Our target today is an Arc family DNA-binding protein from Eubacteriales, and the chain shown may be only one domain of it. Proteins of this family typically bind DNA.

Target sequence: MAFKKKEDAIAYQNKYIAKTYDRINLVVPKGEKARIKSHADECGESVNAFINRAIQNQMEQDDECHEE

The binder is a nanobody, a single antibody domain that reaches its target mainly through three loops, CDR1, CDR2 and CDR3.

Starting nanobody: EVQLLESGGGLVQPGGSLRLSCAASGRTLSGFIMAWFRQAPGKERELVSEISSIGITIYADSVKGRFTISRDNSKNTLYLQMNSLKPEDTAVYYCNALRLDDDGTEGYWGQGTLVTVSS

Here is the predicted structure of the unmutated complex.
């Protein structure tokens, strides 16, 4: 059975998000948000999804290249 | 704008298997977090499994090792392979698609498919 009201579905989804995800405040230079969004759109993903993918890739690279 | 349609539910004996599908229409879901939730009679809806846009999966403890979530972006479809089913898995299973962005959140739900595990 789906939610009876659209408002109930939205409320449930928001509660799940608040319970499940952390928030990070990211700042970028003026103009860069638009460039980032353009790139994410070309990849078929949200800005949030793109940033998470980029973070994961970079952390993996750093783990492989921890030299010194 | 996004419609989700679950299928594959049914009646199965304990120890059996089922494979659920969730077909999406309206938009490609490659940038979405996809999930299966379930709701048993008289209980709150709960997460079963989630798969991120980059393929990271999360499973509820009660289904780990028995259920496998996957997605096929070329078919715009989410799957849940359910093995070693128990009576406790009896519920309506719902597909969920979530897109989080700084401009807002988009969440879509299917109407559900019933899974009954009983002898």
């Amino acid at each position: 059975m789906a939610f009876k009201k659209k408002e109930d579905a939205i409320a449930y989804q928001n509660k799940y998000i608040a319970k499940t995800y952390d928030r990070i405040n990211l700042v970028v230079p003026k103009g860069e948000k638009a460039r980032i969004k353009s790139h994410a759109d070309e990849c078929g993903e949200s800005v949030n999804a793109f940033i998470n993918r980029a973070i994961q890739n970079q952390m993996e690279q750093d783990d492989e290249c921890h030299e010194e | 704008e996004v419609q989700l349609l679950e299928s594959g539910g049914g009646l199965v004996q304990p120890g059996g298997s089922l494979r659920l599908s969730c077909a999406a229409s309206g938009r490609t879901l490659s940038g979405f977090i996809m999930a299966w939730f379930r709701q048993a009679p008289g209980k709150e809806r709960e997460l079963v499994s989630e798969i991120s846009s980059i393929g990271i999966t999360i499973y509820a403890d009660s289904v780990k090792g028995r259920f496998t979530i996957s997605r096929d972006n070329s078919k715009n479809t989410l799957y849940l392979q359910m093995n070693s089913l128990k009576p406790e898995d009896t519920a309506v299973y719902y597909c969920n698609a979530l897109r989080l962005d700084d401009d807002g959140t988009e969440g879509y739900w299917g109407q559900g498919t019933l899974v009954t595990v009983s002898s």

Numbering is sequential along each chain, not an antibody scheme. The structures are models, and whether each mutation strengthens, weakens or leaves binding unchanged is also a computed verdict, not a laboratory measurement.

Here is how the starting design sits. CDR3 lies along the target's helices: N96 hydrogen-bonds to target Q13, L98 and L100 pack around target I17, and D102 forms a salt bridge with target K33. In CDR2, E50 hydrogen-bonds to target Y16 and Y21, while I54 rests against target R53 and Q56. In CDR1, I33 touches target Y21. The framework takes part too: F37, R45, L47, Y94 and W109 cover the target's first residues and the helix around Y12 and Y16. This design is our first reference.

## E50Y + I56V

Two CDR2 mutations come together here, and the variant is a poorer predicted binder. In the reference, E50 hydrogen-bonds to target Y16 and Y21, while I56 has no steady contact. Neither new side chain is placed with confidence, so we can't read their contacts. Tyrosine lacks glutamate's charged acid group, which may cost something beside those two tyrosines, but the pair doesn't tell us which mutation matters. The reference stays.

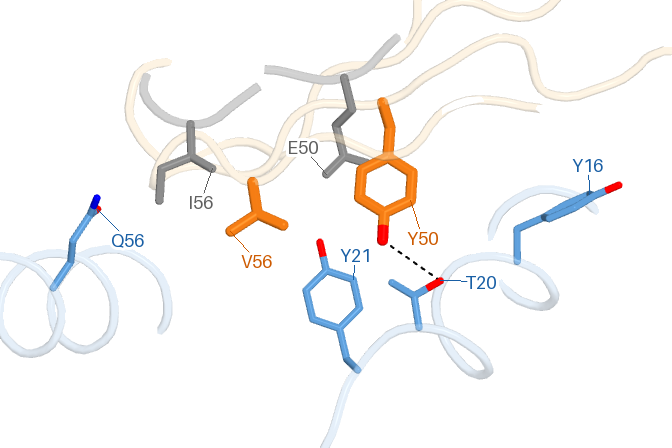
Close-up of E50Y and I56V near target Y16, T20, Y21 and Q56, with the old side chains in gray, the new ones in orange and the target's residues in blue. Only one of the repeated predictions is pictured each time, with dashes for its possible hydrogen bonds; the discussion ignores those that don't recur across predictions.

## I33W

This variant underperforms the reference in silico. I33, in CDR1, packs against target Y21. Tryptophan is also hydrophobic but far larger, and the model doesn't settle on a position for it. A plausible reading is that the space beside Y21 suits a medium-sized side chain better. We keep the reference.

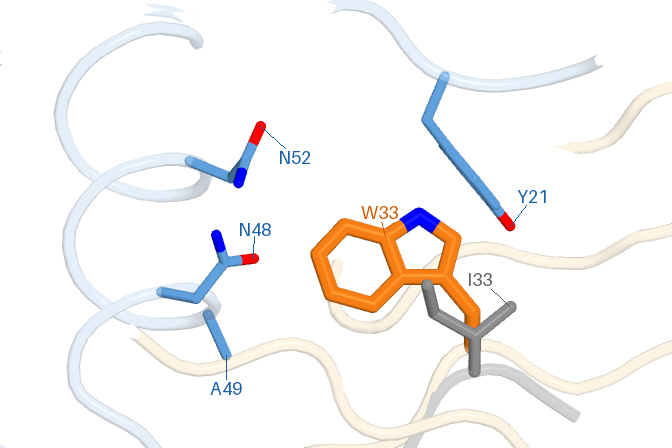
Close-up of I33W, with target Y21, N48, A49 and N52 drawn.

## I58R + T105Y

With one mutation in CDR2 and one in CDR3, the modelled interface improves. I58 has no steady contact in the reference; R58 hydrogen-bonds to target Y16. T105 only grazes target I17, whereas Y105 packs on Q13, N14 and I17, and its side chain hydrogen-bonds to N14 and to the backbone of I10. Nearby, R99 moves out of range of the like-charged K37 on the target. Tyrosine's size and polarity probably help, but the two mutations share the credit. This variant becomes the reference.

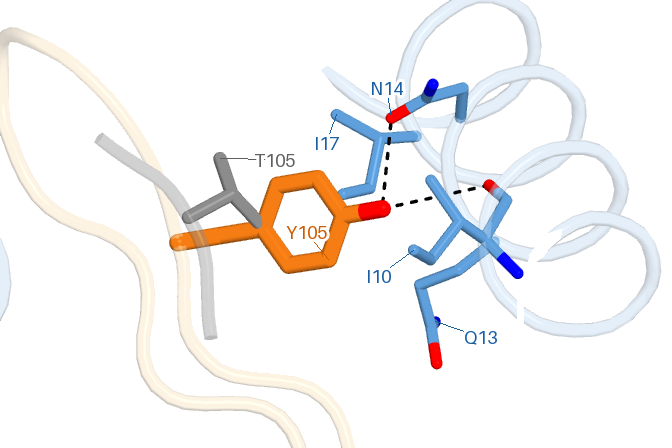
Close-up of T105Y beside target I10, Q13, N14 and I17.

## Y105M

Predicted affinity is lower when the new tyrosine gives way to methionine. M105 still packs on target I10, Q13 and I17, so much of the greasy contact survives. What disappears is the pair of hydrogen bonds, to N14 and to the backbone of I10, along with the packing on N14. Methionine's side chain is a poor substitute for a hydroxyl group, and that likely explains the drop. Y105 remains in the reference.

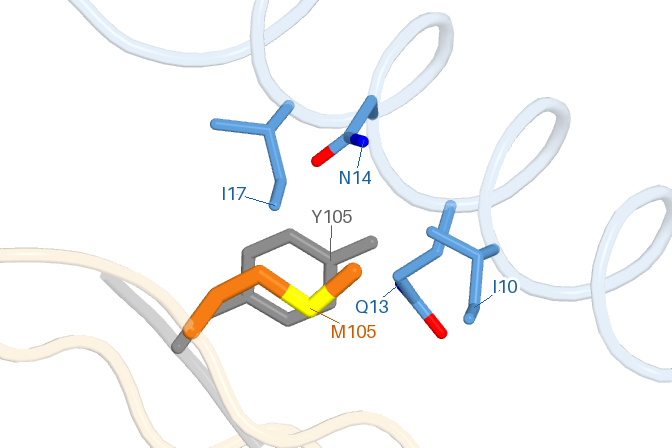
Close-up of Y105M, with target I10, Q13, N14 and I17 drawn.

## D102N

Here the prediction barely moves: the variant roughly ties with the reference. D102 makes a salt bridge with target K33. Asparagine is nearly the same size but uncharged, so the salt bridge goes, and the backbone of N102 hydrogen-bonds to target R23 instead. The salt bridge may therefore be worth little by itself, or the new contact may offset its loss. D102 is kept.

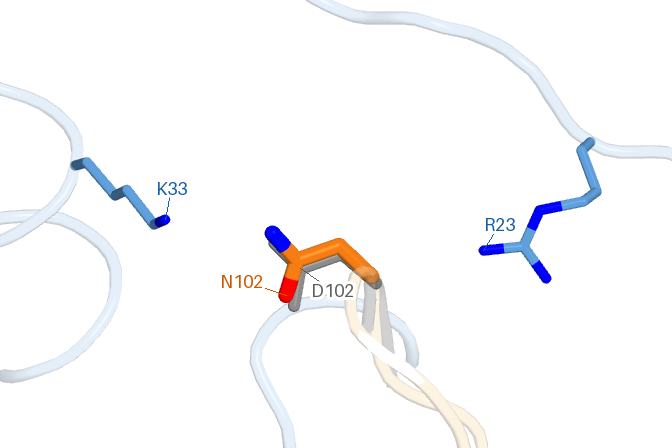
Close-up of D102N near target R23 and K33.

## I33P

The variant is a poorer predicted binder. We are back at the CDR1 position that packs on target Y21, now with proline, which is smaller and stiffens the backbone. Its placement is uncertain, so the contacts alone don't explain the result. Loss of isoleucine's flexible hydrophobic side chain is one possible cause. The reference is unchanged.

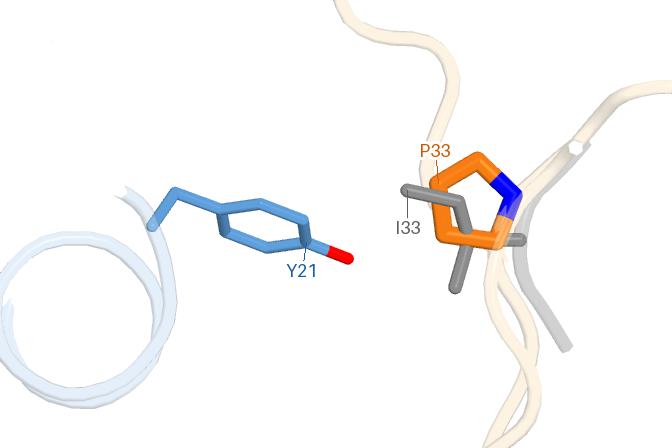
Close-up of I33P facing target Y21.

## D102E

Predicted affinity is essentially level with the reference. Glutamate keeps the negative charge on a longer side chain; it retains the salt bridge with target K33 and also packs against that lysine. Since the charge is the same, a similar result is unsurprising, and the extra reach brings no visible gain. D102 stays in place.

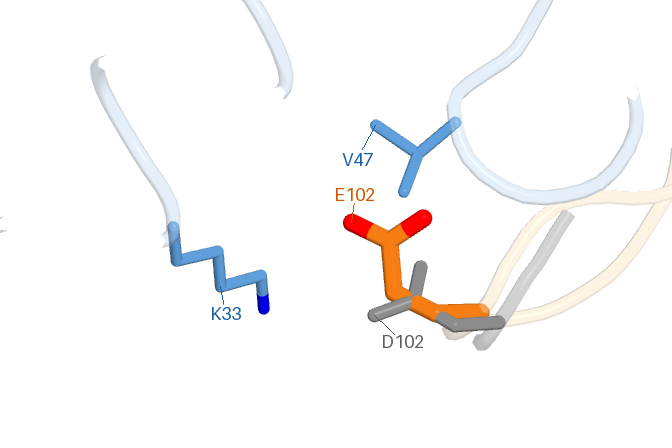
Close-up of D102E, with target K33 and V47 drawn.

## I56R + D102Y

This pair outperforms the reference in silico. In CDR2, I56 scarcely meets target Q56, while R56 hydrogen-bonds to it. In CDR3, D102 gives up its salt bridge with target K33, and Y102 packs on K33 and V47 instead. Its neighbor D101 now packs on target S46 and hydrogen-bonds to the backbones of V47 and N48. The broad aromatic ring may suit this surface better than a small acid, though the mutations aren't separated here. Both are carried forward in the new reference.

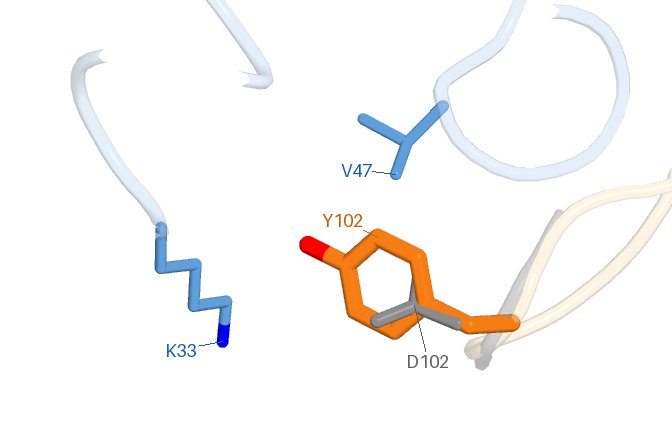
Close-up of D102Y against target K33 and V47.

## R99W

A single CDR3 mutation, and the modelled interface improves again. R99 packs on target S46; W99 packs on both E45 and S46. Tryptophan offers a larger flat surface and removes a positive charge, and the wider contact is the likelier source of the gain. W99 joins the reference.

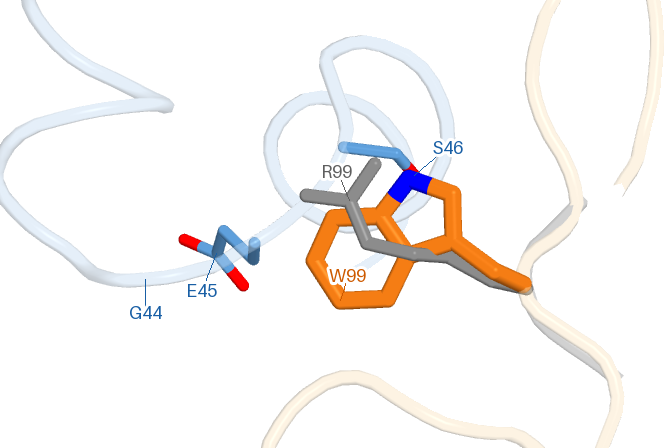
Close-up of R99W beside target G44, E45 and S46.

## W99A + Y102F

Predicted affinity falls sharply. A99 has no steady contact where W99 covered target E45 and S46. F102 still packs on target K33 and V47, and also reaches I51, but the backbone hydrogen bond from position 102 to target R23 is no longer seen. D101 loses its packing on S46 and V47 and its hydrogen bond to the V47 backbone. Shrinking tryptophan to alanine removes a lot of surface, which probably hurts, yet the two mutations can't be judged separately. The reference holds.

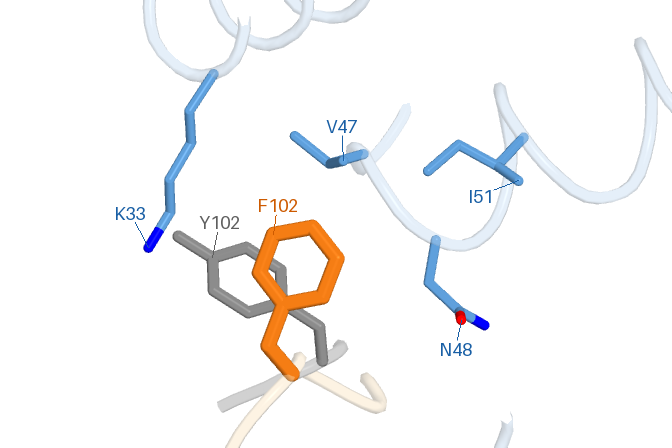
Close-up of Y102F, with target K33, V47, N48 and I51 drawn.

## R56Q

This variant is about equal to the reference by prediction. R56 hydrogen-bonds to target Q56, and so does the shorter, uncharged glutamine. It seems that a polar group is enough here and the positive charge adds little. R56 stays.

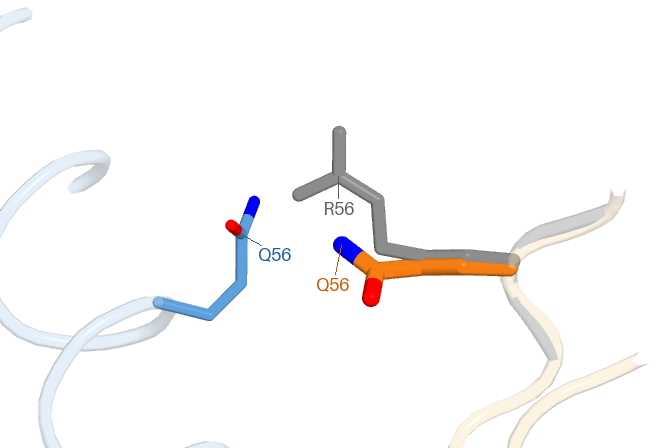
Close-up of R56Q opposite target Q56.

## D101M

The modelled interface deteriorates badly. D101 packs on target S46 and V47, and its side chain hydrogen-bonds to the backbones of V47 and N48. M101 only brushes N48, and neighboring Y102 loses its packing on K33. Methionine can't replace the acid's hydrogen bonds, which is the simplest explanation for such a large drop from one mutation. D101 is retained.

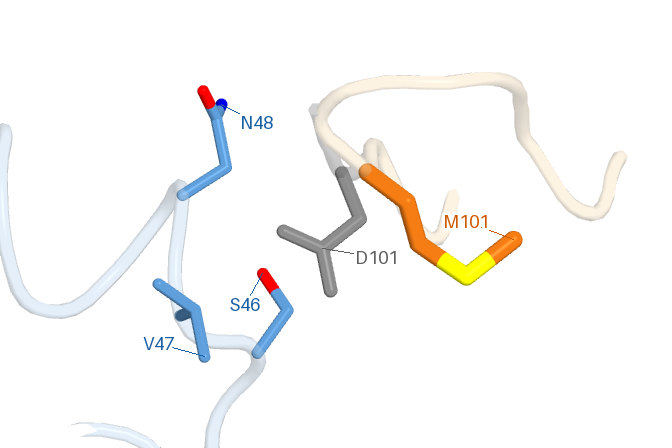
Close-up of D101M near target S46, V47 and N48.

## Y105I

Isoleucine at this CDR3 position makes a poorer predicted binder. Y105 packs on target Q13, N14 and I17 and hydrogen-bonds to N14 and the I10 backbone; I105 keeps only the packing on I17. The side chain is smaller and has no polar group, so both surface and hydrogen bonds are lost. The reference keeps its tyrosine.

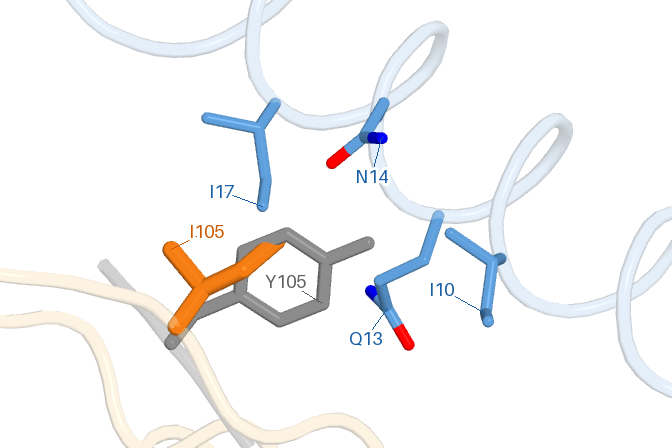
Close-up of Y105I, with target I10, Q13, N14 and I17 drawn.

## I54M

Swapping one hydrophobic side chain for another in CDR2 leaves predicted affinity about where it was. I54 packs on target R53 and Q56, and M54 does the same. The site appears to accept either shape. With nothing gained, I54 stays.

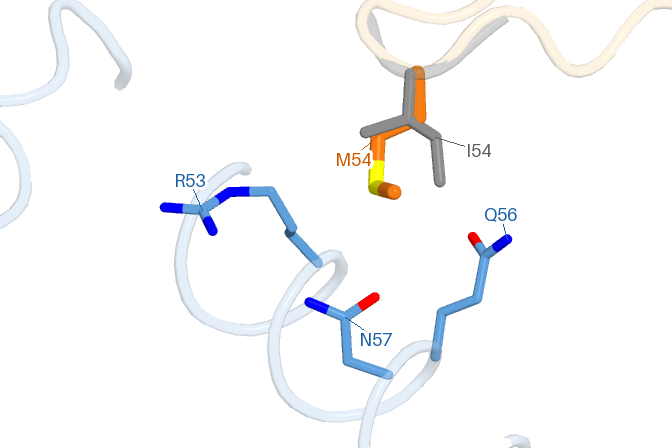
Close-up of I54M against target R53, Q56 and N57.

## Y102N + Y105R

Two CDR3 tyrosines are replaced, and the variant falls far behind the reference in silico. N102 merely grazes target V47 and N48, without the packing on K33. R105 keeps a hydrogen bond to N14 and some packing on I17, but loses the I10 backbone and sits near the like-charged R23 of the target. Lost aromatic surface and charge repulsion may both contribute; their shares are unknown. Both tyrosines remain.

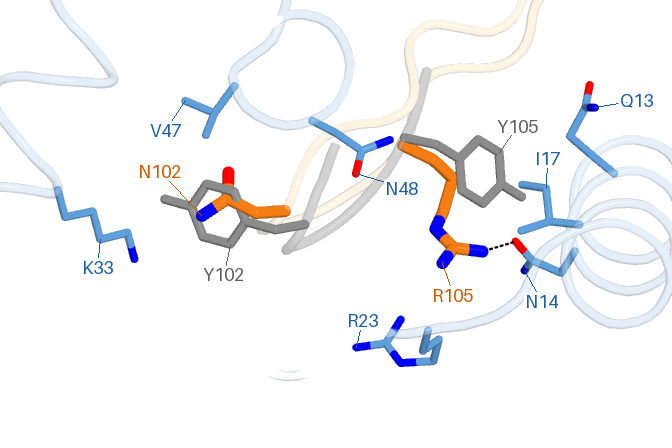
Close-up of Y102N and Y105R, with target Q13, N14, I17, R23, K33, V47 and N48 drawn.

## G31S + E50F

Predicted affinity is much lower. In CDR1, S31 packs on target E45, where G31 made only light contact. In CDR2, F50 packs on target T20 but can't make E50's hydrogen bonds to Y16 and Y21. R58 also loses its hydrogen bond to Y16, and Y105 its bond to the I10 backbone. Replacing an acid with a purely hydrophobic ring is a likely problem, although G31S comes along with it. The reference stands.

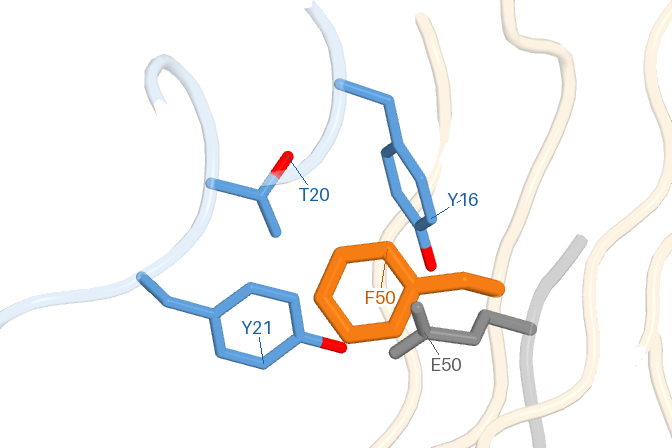
Close-up of E50F near target Y16, T20 and Y21.

## S30P + Y102Q

This variant underperforms the reference in silico. In CDR1, S30 and P30 alike barely meet target G44. In CDR3, Q102 packs on target N48 and gives up Y102's packing on K33 and V47 and its backbone hydrogen bond to R23. Glutamine is polar but lacks the aromatic ring, which may account for part of the loss; S30P can't be excluded. The reference is unchanged.

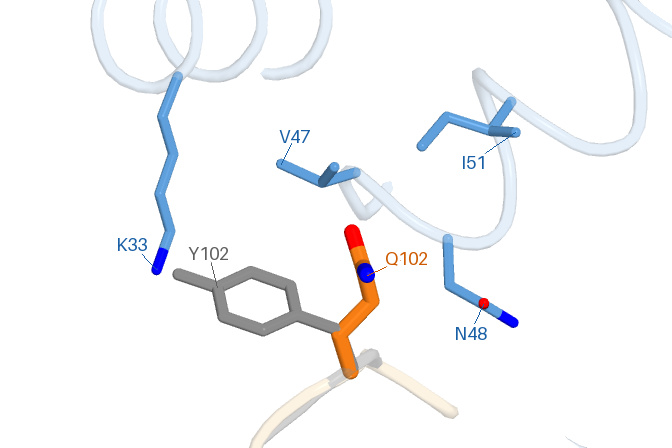
Close-up of Y102Q, with target K33, V47, N48 and I51 drawn.

## The best design

The overall best is the reference set by R99W. It carries I56R, I58R, R99W, D102Y and T105Y, and its predicted affinity is far higher than the starting design's. Confidence in the modelled interface is moderate, and real binding remains untested.

Final nanobody: EVQLLESGGGLVQPGGSLRLSCAASGRTLSGFIMAWFRQAPGKERELVSEISSIGRTRYADSVKGRFTISRDNSKNTLYLQMNSLKPEDTAVYYCNALWLDYDGYEGYWGQGTLVTVSS

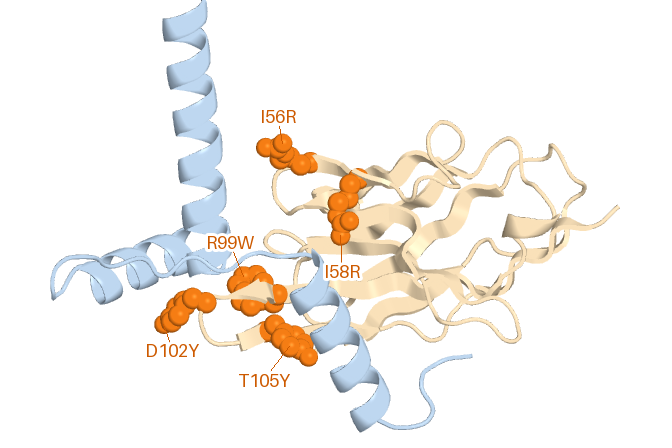
The whole final complex, with the target in pale blue, the binder in pale orange and the side chains that differ from the start as orange spheres.

## What this target wants from a binder

The predictions favor a CDR3 that combines aromatic surface with well-placed polar groups. Position 105 wants tyrosine: methionine and isoleucine each do worse alone, so hydrophobic contact is not enough beside target N14 and I10. Position 101 wants aspartate, to hydrogen-bond to the backbones of target V47 and N48. Position 99 gains from tryptophan over target E45 and S46. Tyrosine looks favorable at 102, against target K33 and V47, but every test of it came with a second mutation.

In CDR2, keep the acid at 50, facing target Y16 and Y21; both aromatic replacements fare worse, though each came with a partner. Position 56 accepts arginine or glutamine, and 54 accepts isoleucine or methionine. Arginine at 58 gains a contact with target Y16, but its own value is never isolated. In CDR1, keep isoleucine at 33, since both tryptophan and proline lower the prediction.

What to avoid, then, is trading away hydrogen-bonding groups at 101 and 105 for plain hydrophobic ones, and placing positive charge near target R23 without good reason. A salt bridge with target K33 is no priority: losing it in D102N costs nothing noticeable by prediction.